The target is a PCI domain-containing protein from a Candidatus Lokiarchaeota archaeon.

Target sequence: MNIEEFIKQLNKAQDLMSQEKYKEAIVLLEELKEIDKETNLNYNLTHRLYQLSSNCQSLYNQKIILMHINEISKNSTSLTLQKLNQILKDEFKINLEEKILVREIELLILRGLLSCRIEDNKILF

Starting minibinder sequence: MTKEEKLEMLEKIAKQYEEEAKEEAFKKAKEVDDPEERQKILFIAFPALDQQNWELKQIYKILKKD

A model of the two together, with the target as the first chain:
Amino acid sequence: MNIEEFIKQLNKAQDLMSQEKYKEAIVLLEELKEIDKETNLNYNLTHRLYQLSSNCQSLYNQKIILMHINEISKNSTSLTLQKLNQILKDEFKINLEEKILVREIELLILRGLLSCRIEDNKILF
Amino acid sequence: MTKEEKLEMLEKIAKQYEEEAKEEAFKKAKEVDDPEERQKILFIAFPALDQQNWELKQIYKILKKD
Repeated sequence: MNIEEFIKQLNKAQDLMSQEKYKEAIVLLEELKEIDKETNLNYNLTHRLYQLSSNCQSLYNQKIILMHINEISKNSTSLTLQKLNQILKDEFKINLEEKILVREIELLILRGLLSCRIEDNKILF
Repeated sequence: MTKEEKLEMLEKIAKQYEEEAKEEAFKKAKEVDDPEERQKILFIAFPALDQQNWELKQIYKILKKD
């Protein structure tokens, strides 16, 4: 695969992320990581690849978090970060440090998808 | 949240991503014996490429609309 084709595939992954097709984008990005190991194309393309992969995983985590917060907020006024992390681990095998979980929630708030606040290790609805 | 508070939160998150990229690059560089390969890894870690953070760019666009 040449540099031009590699760039086209990165743009395709970015387009999939824009369509919220995060699992499909992750598959493509993981394929590109294997190609990058073999070809050693370009330092800037490698950086873009890994940053985009990290962003895609973050957006997938946010989708799962949002789904569960919306469900829980129907019947509760708060939820501890510890309990949310346990749900993510048990049901989706998503293992996050608490600071990263907080960051995912903050990103959801900044995106306008969530209107809660975090105080004293609790999410307040 | 005010627009100013949202921008402060976004800047905090951007700084977190930058520090994590540096930490990961240094960790990977320690595992590599070839000096030329090590230099390539560290060059990627330099934060010249924050405009490639796609997620933060999308949020920044949203905040401009407010």

All structures and outcomes here are model-based predictions, untested by experiment.

## Variant 1

The binder receives phenylalanine in place of Met9 (helix 1), serine in place of Phe43 (helix 2) and phenylalanine in place of Leu49 (loop). In the predictions, this looks like a large step backward from the starting design, the first reference. Met9 originally lies against the target's Glu106 and Leu110, and Leu49 against its His47, while Phe43 has no lasting contact. Rigid rings may fit poorly where flexible chains sat, but the variant has no reliable pose to check.

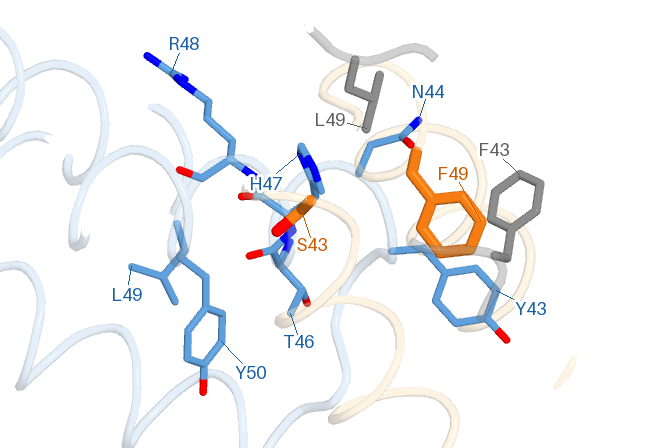
Phe49 and Ser43 overlaid on the reference pose near target Tyr43, Thr46 and His47, with old side chains gray, new ones orange and target residues blue. Each close-up shows one of several predicted models, with close polar atoms joined by dashes; the text goes by what most predictions agree on, which may be fewer bonds.

## Variant 2

With glutamate in place of Lys6 and methionine in place of Lys12, both in helix 1, and glutamate in place of Leu49, predicted binding worsens sharply. In the reference, these residues meet the target's Leu110, Glu106 and His47, respectively. Methionine cannot keep Lys12's salt bridge, a plausible cost, although no dependable pose emerges.

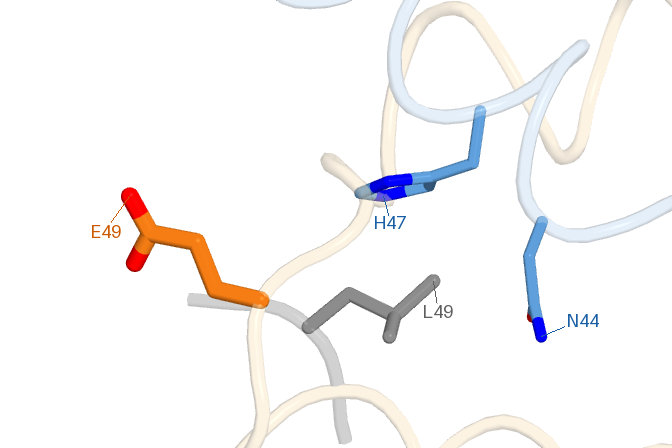
Glu49 overlaid on the reference pose near target Asn44 and His47.

## Variant 3

Next come valine in place of Ile13 and methionine in place of Glu20, both in helix 1, and isoleucine in place of Leu49. Modelled binding deteriorates greatly, and placement becomes uncertain. Ile13 normally rests on the target's Arg103 and Leu107, and Glu20 forms a salt bridge with that arginine. Shortening one and neutralizing the other may loosen the same patch twice.

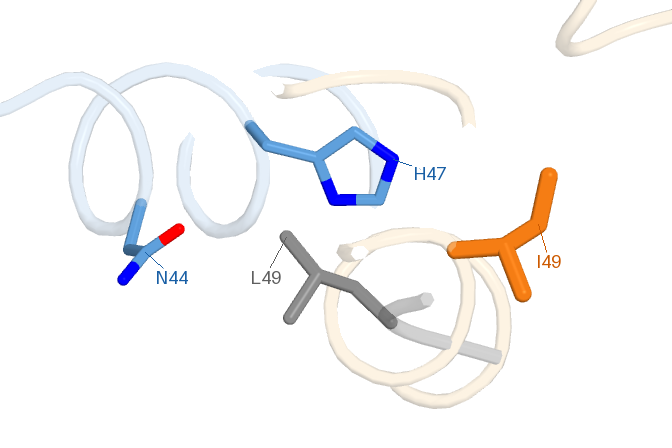
Ile49 overlaid on the reference pose near target Asn44 and His47.

## Variant 4

Phenylalanine in place of both Glu24 (helix 1) and Ala45 (helix 2), with glutamine in place of Glu55 (helix 3), is predicted to enhance affinity. Two positions without stable contacts now reach the target: Phe24 packs against its Tyr50, and Phe45 against its Thr46 and His47. Gln55 keeps hydrogen bonds to the target's Ser58 and Gln62, rests on its Leu59, and removes a negative charge near its Glu104.

Added packing and reduced repulsion probably outweigh the hydrogen bonds lost at the target's Asn55, including those from binder Asn53 and Trp54. No substitution can be credited alone, and all three carry forward as the new reference.

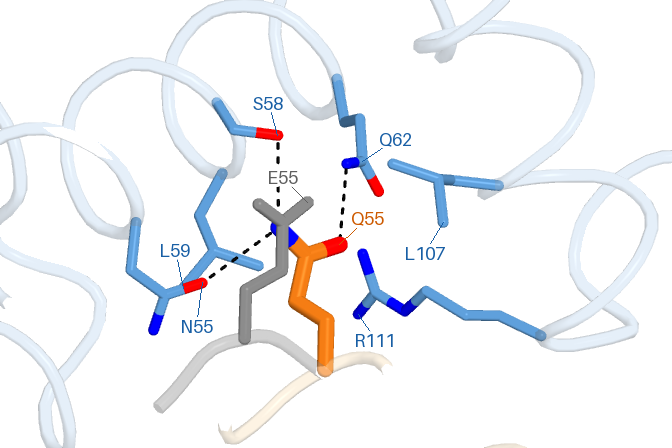
Gln55 in place of Glu55, near target Asn55, Ser58, Leu59 and Gln62.

## Variant 5

Histidine in place of Met9, tyrosine in place of Gln16 (helix 1) and tryptophan in place of Glu37 (helix 2) amount to a large predicted loss for binding. In the reference, Gln16 hydrogen-bonds to the target's Arg103 and Glu37 to its Tyr43. Bulky rings may disrupt those bonds and Met9's packing, but no trustworthy pose confirms this.

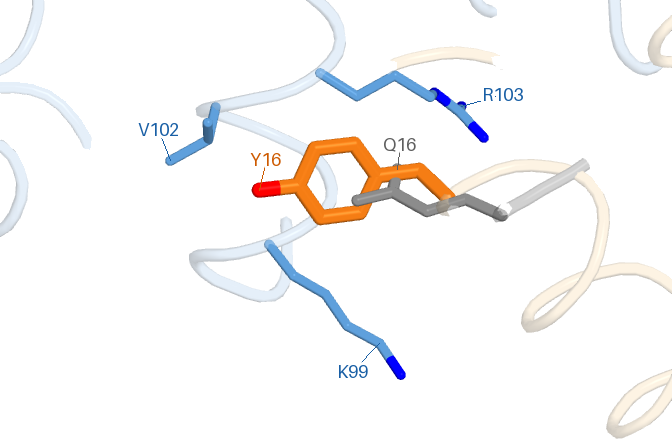
Tyr16 in place of Gln16, near target Lys99, Val102 and Arg103.

## Variant 6

The mutant with glutamate in place of Tyr17 (helix 1), methionine in place of Glu20 and isoleucine in place of Leu49 looks far worse in the model. The salt bridge to the target's Arg103 passes from position 20 to 17, while Met20 settles against the target's Lys99 and Ile100. Ile49 loses an already faint contact. The binder shifts, giving up Gln16's hydrogen bond and Phe24's packing, which suggests that the bridge's location matters.

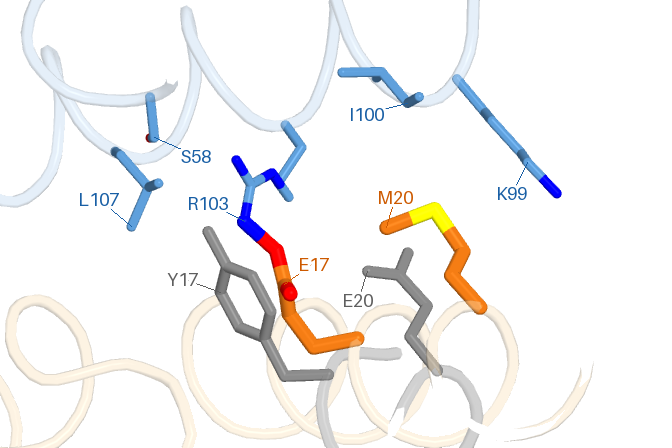
Met20 and Glu17 near target Lys99, Ile100 and Arg103.

## Variant 7

With threonine in place of Lys12, arginine in place of Glu20 and alanine in place of Leu56 (helix 3), expected binding falls steeply. Leu56 only grazes the target's Leu107, but the other two residues supply salt bridges to its Glu106 and Arg103. Removing one and turning the other repulsive could explain why no convincing pose remains.

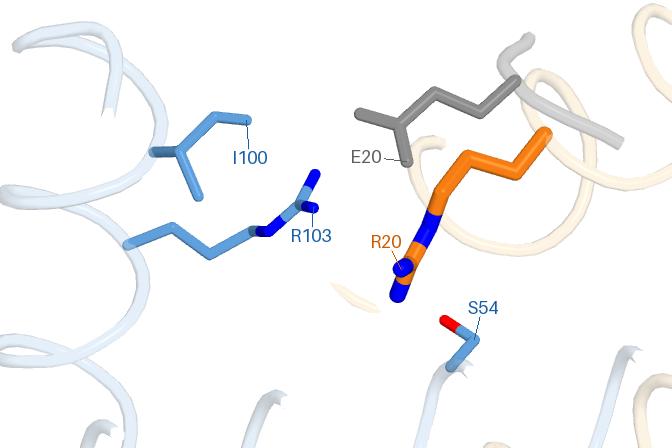
Arg20 overlaid on the reference pose near target Ser54, Ile100 and Arg103.

## Variant 8

This variant has phenylalanine in place of Lys12, leucine in place of Phe24 and lysine in place of Ile59 (helix 3). Computed binding deteriorates severely, leaving the pose unresolved. Ile59 ordinarily packs against the target's Leu110 and Arg111, where a positive charge is probably unwelcome. The salt bridge at position 12 and the aromatic ring at 24 are also gone.

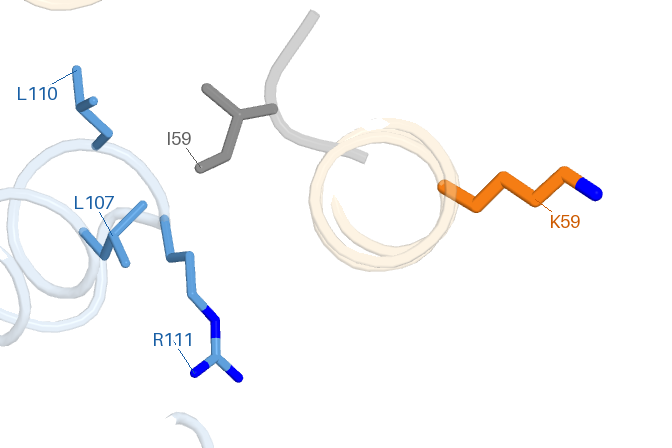
Lys59 overlaid on the reference pose near target Leu107, Leu110 and Arg111.

## Variant 9

Tyrosine in place of Phe24, with aspartate in place of Gln52 and leucine in place of Asn53 in the loop, is predicted to reduce affinity. Asp52 makes firmer contact with the target's Gln51, and Leu53 only brushes it. However, Tyr24 largely loses the target's Tyr50, while binder Ile44 and Phe45 leave its His47 and Thr46, respectively. Thinner packing is the likely cost.

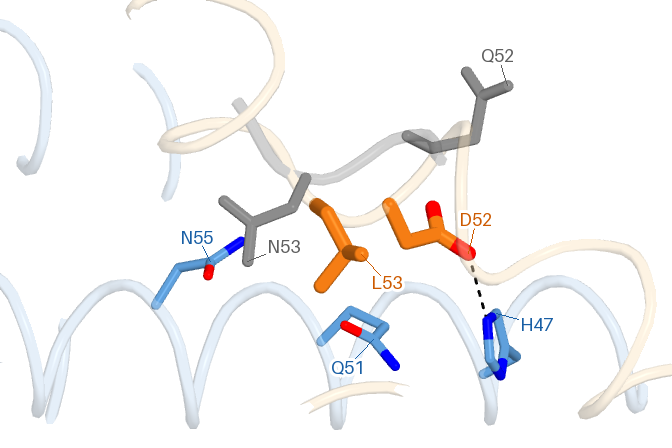
Asp52 and Leu53 near target His47, Gln51 and Asn55.

## Variant 10

Asparagine in place of Glu37, isoleucine in place of Phe45 and glutamate in place of Gln52 are roughly neutral for predicted binding. Position 37 loses its hydrogen bond to the target's Tyr43, and Ile45 keeps the target's Thr46 while taking over its Tyr50 from Phe24. Glu52 engages the target's His47 and Gln51, and binder Lys40 gains a salt bridge to its Asp36. Gains and losses appear to cancel, and the reference stands.

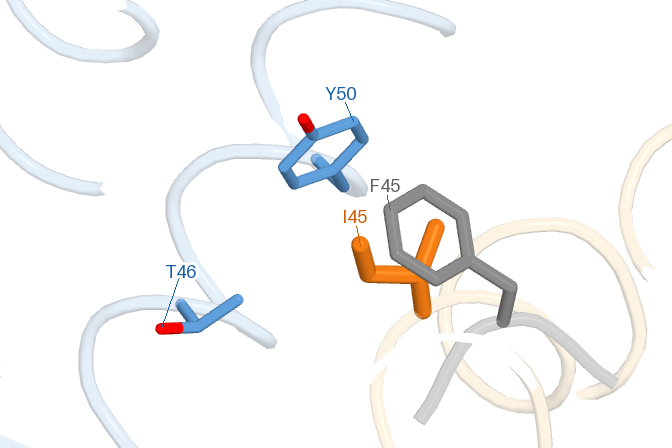
Ile45 near target Thr46 and Tyr50, with the reference binder overlaid on the new pose.

## Variant 11

With valine in place of Leu10 (helix 1), arginine in place of Glu20 and glutamine in place of Ile59, the model points to a major step backward. Val10 and Gln59 still touch the target's Leu110, but position 59 loses its Arg111. Arg20 finds the target's Glu97, yet brings positive charge close to its Arg103. Repulsion may contribute to the shifted pose and the loss of Gln16's hydrogen bond.

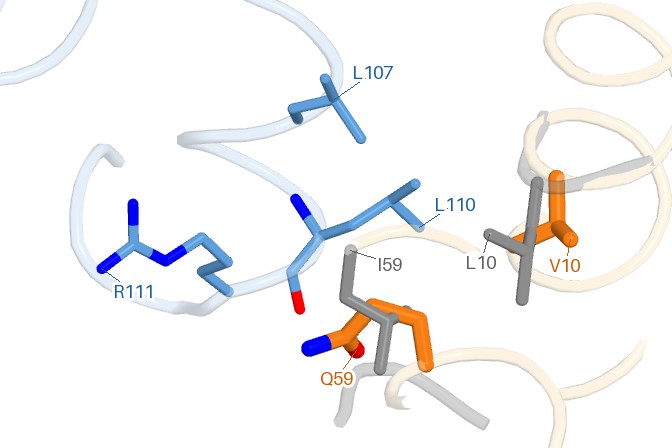
Gln59 and Val10 near target Leu107, Leu110 and Arg111.

## Variant 12

Given glutamate in place of Tyr17 and tyrosine in place of both Glu20 and Gln52, predicted binding worsens greatly. Glu17 again pairs with the target's Arg103, Tyr20 finds no stable partner, and Tyr52 makes a backbone hydrogen bond with the target's Gln51. The binder moves, losing Phe24's packing and Glu37's hydrogen bond. As in variant 6, the relocated bridge seems a poor replacement.

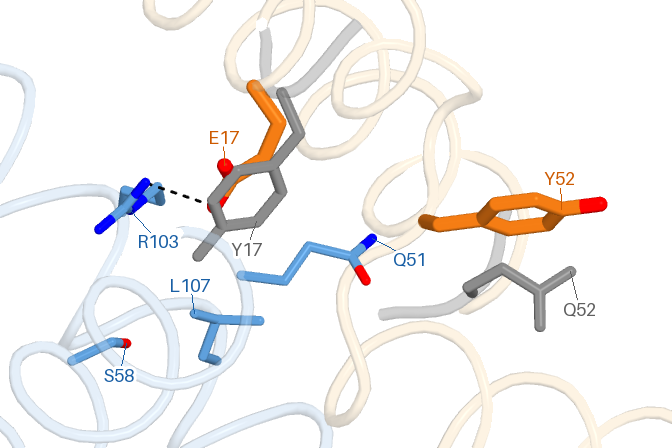
Tyr52 and Glu17 near target Gln51, Ser58, Arg103 and Leu107.

## Variant 13

Here the substitutions are valine in place of Phe45, phenylalanine in place of Trp54 (helix 3) and aspartate in place of Gln55. Modelled binding deteriorates. Val45 trades packing for a backbone hydrogen bond with the target's His47, Phe54 loses a marginal contact, and the pose shifts. Asp55, shorter and charged, gives up the hydrogen bonds to the target's Ser58 and Gln62. Reach probably matters at both 45 and 55.

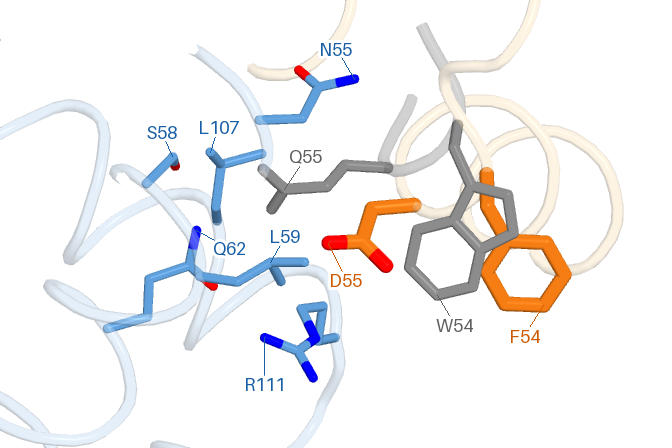
Asp55 and Phe54 near target Asn55, Ser58, Leu59 and Gln62.

## Variant 14

Phenylalanine in place of Glu11 (helix 1), proline in place of Leu49 and glutamate in place of Gln52 are predicted to reduce affinity drastically. The original residues touch the target lightly at most, so contacts do not explain the lack of a credible pose. Glu52 was tolerated in variant 10, which casts suspicion on the other two; proline may distort the loop.

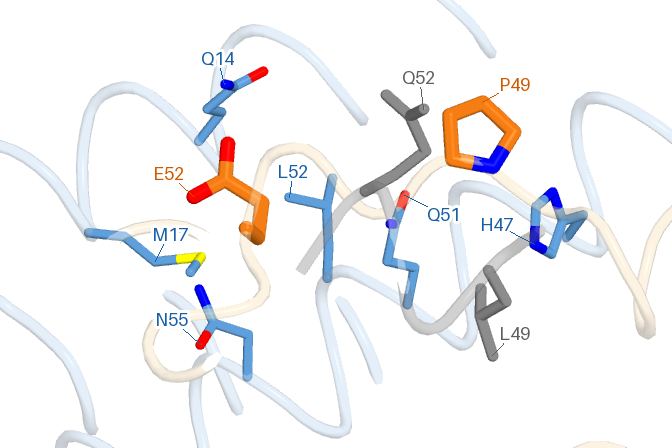
Glu52 and Pro49 overlaid on the reference pose near target His47, Gln51 and Asn55.

## Variant 15

Isoleucine in place of Lys28 (helix 1), alanine in place of Glu37 and tryptophan in place of Phe45 are a computed loss for binding. Ile28 drops a slight contact, and Ala37 touches the target's Tyr43 without a hydrogen bond. Trp45 keeps phenylalanine's partners and bonds to that tyrosine's backbone, but neighboring Ile44 loses the target's Tyr43, Asn44 and His47. The larger ring may crowd it out.

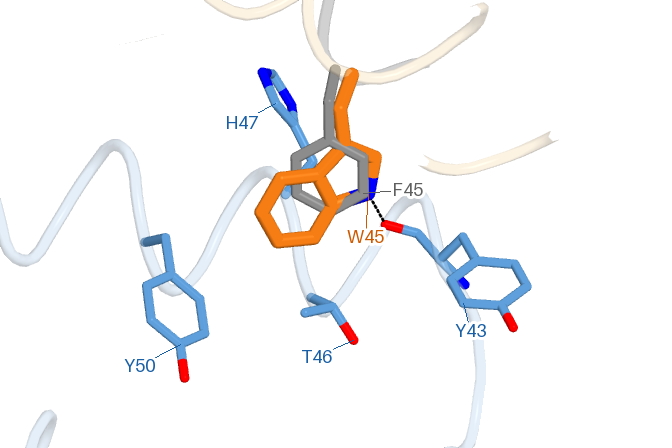
Trp45 in place of Phe45, near target Tyr43, Thr46, His47 and Tyr50.

## Variant 16

The mutant with glutamate in place of Tyr17, leucine in place of Glu37 and arginine in place of Leu56 looks much worse in the predictions. Glu17 bridges to the target's Arg103, Leu37 exchanges a hydrogen bond for packing on its Tyr43, and Arg56 makes no lasting contact. These modest changes hardly explain so large a drop. Since Glu20 is retained this time, losing the Tyr17 ring may itself be costly.

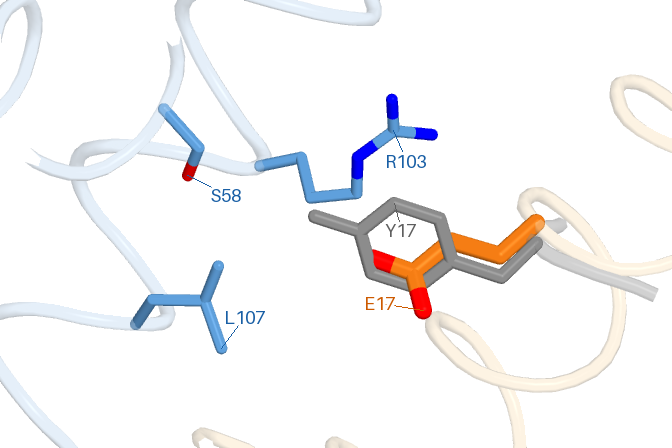
Glu17 in place of Tyr17, near target Ser58, Arg103 and Leu107.

## Variant 17

With arginine in place of Lys12, glutamate in place of Lys40 (helix 2) and aspartate in place of Trp54, predicted binding improves. Arg12 preserves the salt bridge to the target's Glu106, unlike the uncharged residues tried there. Glu40 packs against the target's Tyr43, where lysine had no consistent contact in the reference. Asp54, like tryptophan, only skims the target's Asn55. The added packing may help, though the three effects cannot be separated. All three carry forward.

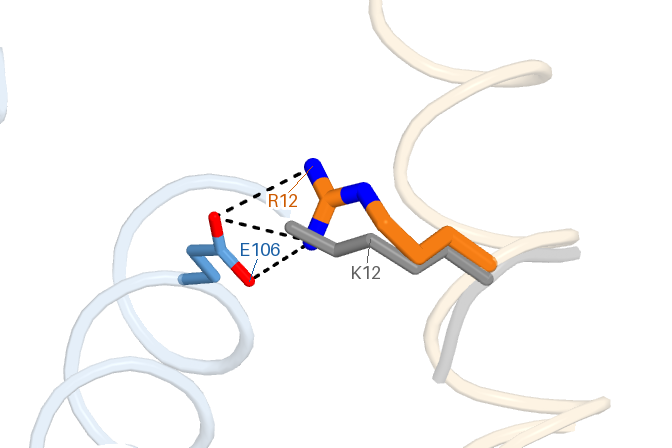
Arg12 in place of Lys12, beside target Glu106.

## What the target wants

Variant 17, which includes the substitutions of variant 4, is the best design overall. It has a confidently modelled interface and is predicted to bind far better than the start.

Final sequence: MTKEEKLEMLERIAKQYEEEAKEFAFKKAKEVDDPEERQEILFIFFPALDQQNDQLKQIYKILKKD

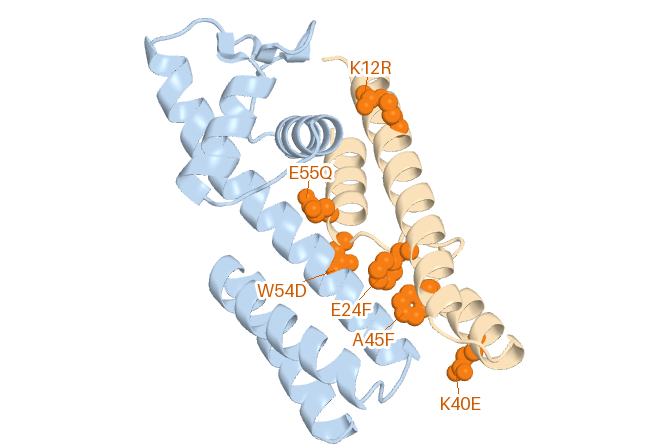
The final complex, with the target pale blue, the binder pale orange and side chains that differ from the start as orange spheres.

Along helix 1, the predictions favor a positive residue at 12 for the target's Glu106, and Gln16, Tyr17 and Glu20 around its Arg103. Nonpolar chains at binder positions 9, 10, 13 and 59 cover the patch around the target's Leu107 and Leu110.

Elsewhere they favor phenylalanine at 24 for the target's Tyr50 and at 45 for its Thr46 and His47, although isoleucine at 45 is tolerated in one combination. Binder Glu37, Glu40, Ile41 and Ile44 gather around the target's Tyr43. Position 55 suits a long, neutral amide that reaches the target's Asn55, Ser58 and Gln62.

The predictions disfavor removing the charge at 12, neutralizing or reversing it at 20, placing glutamate at 17, making 59 polar, and using valine or tryptophan at 45. Every variant replacing Leu49 also fares poorly, despite its modest contact. Because substitutions always come in threes, these preferences remain inferences, best supported where several variants agree.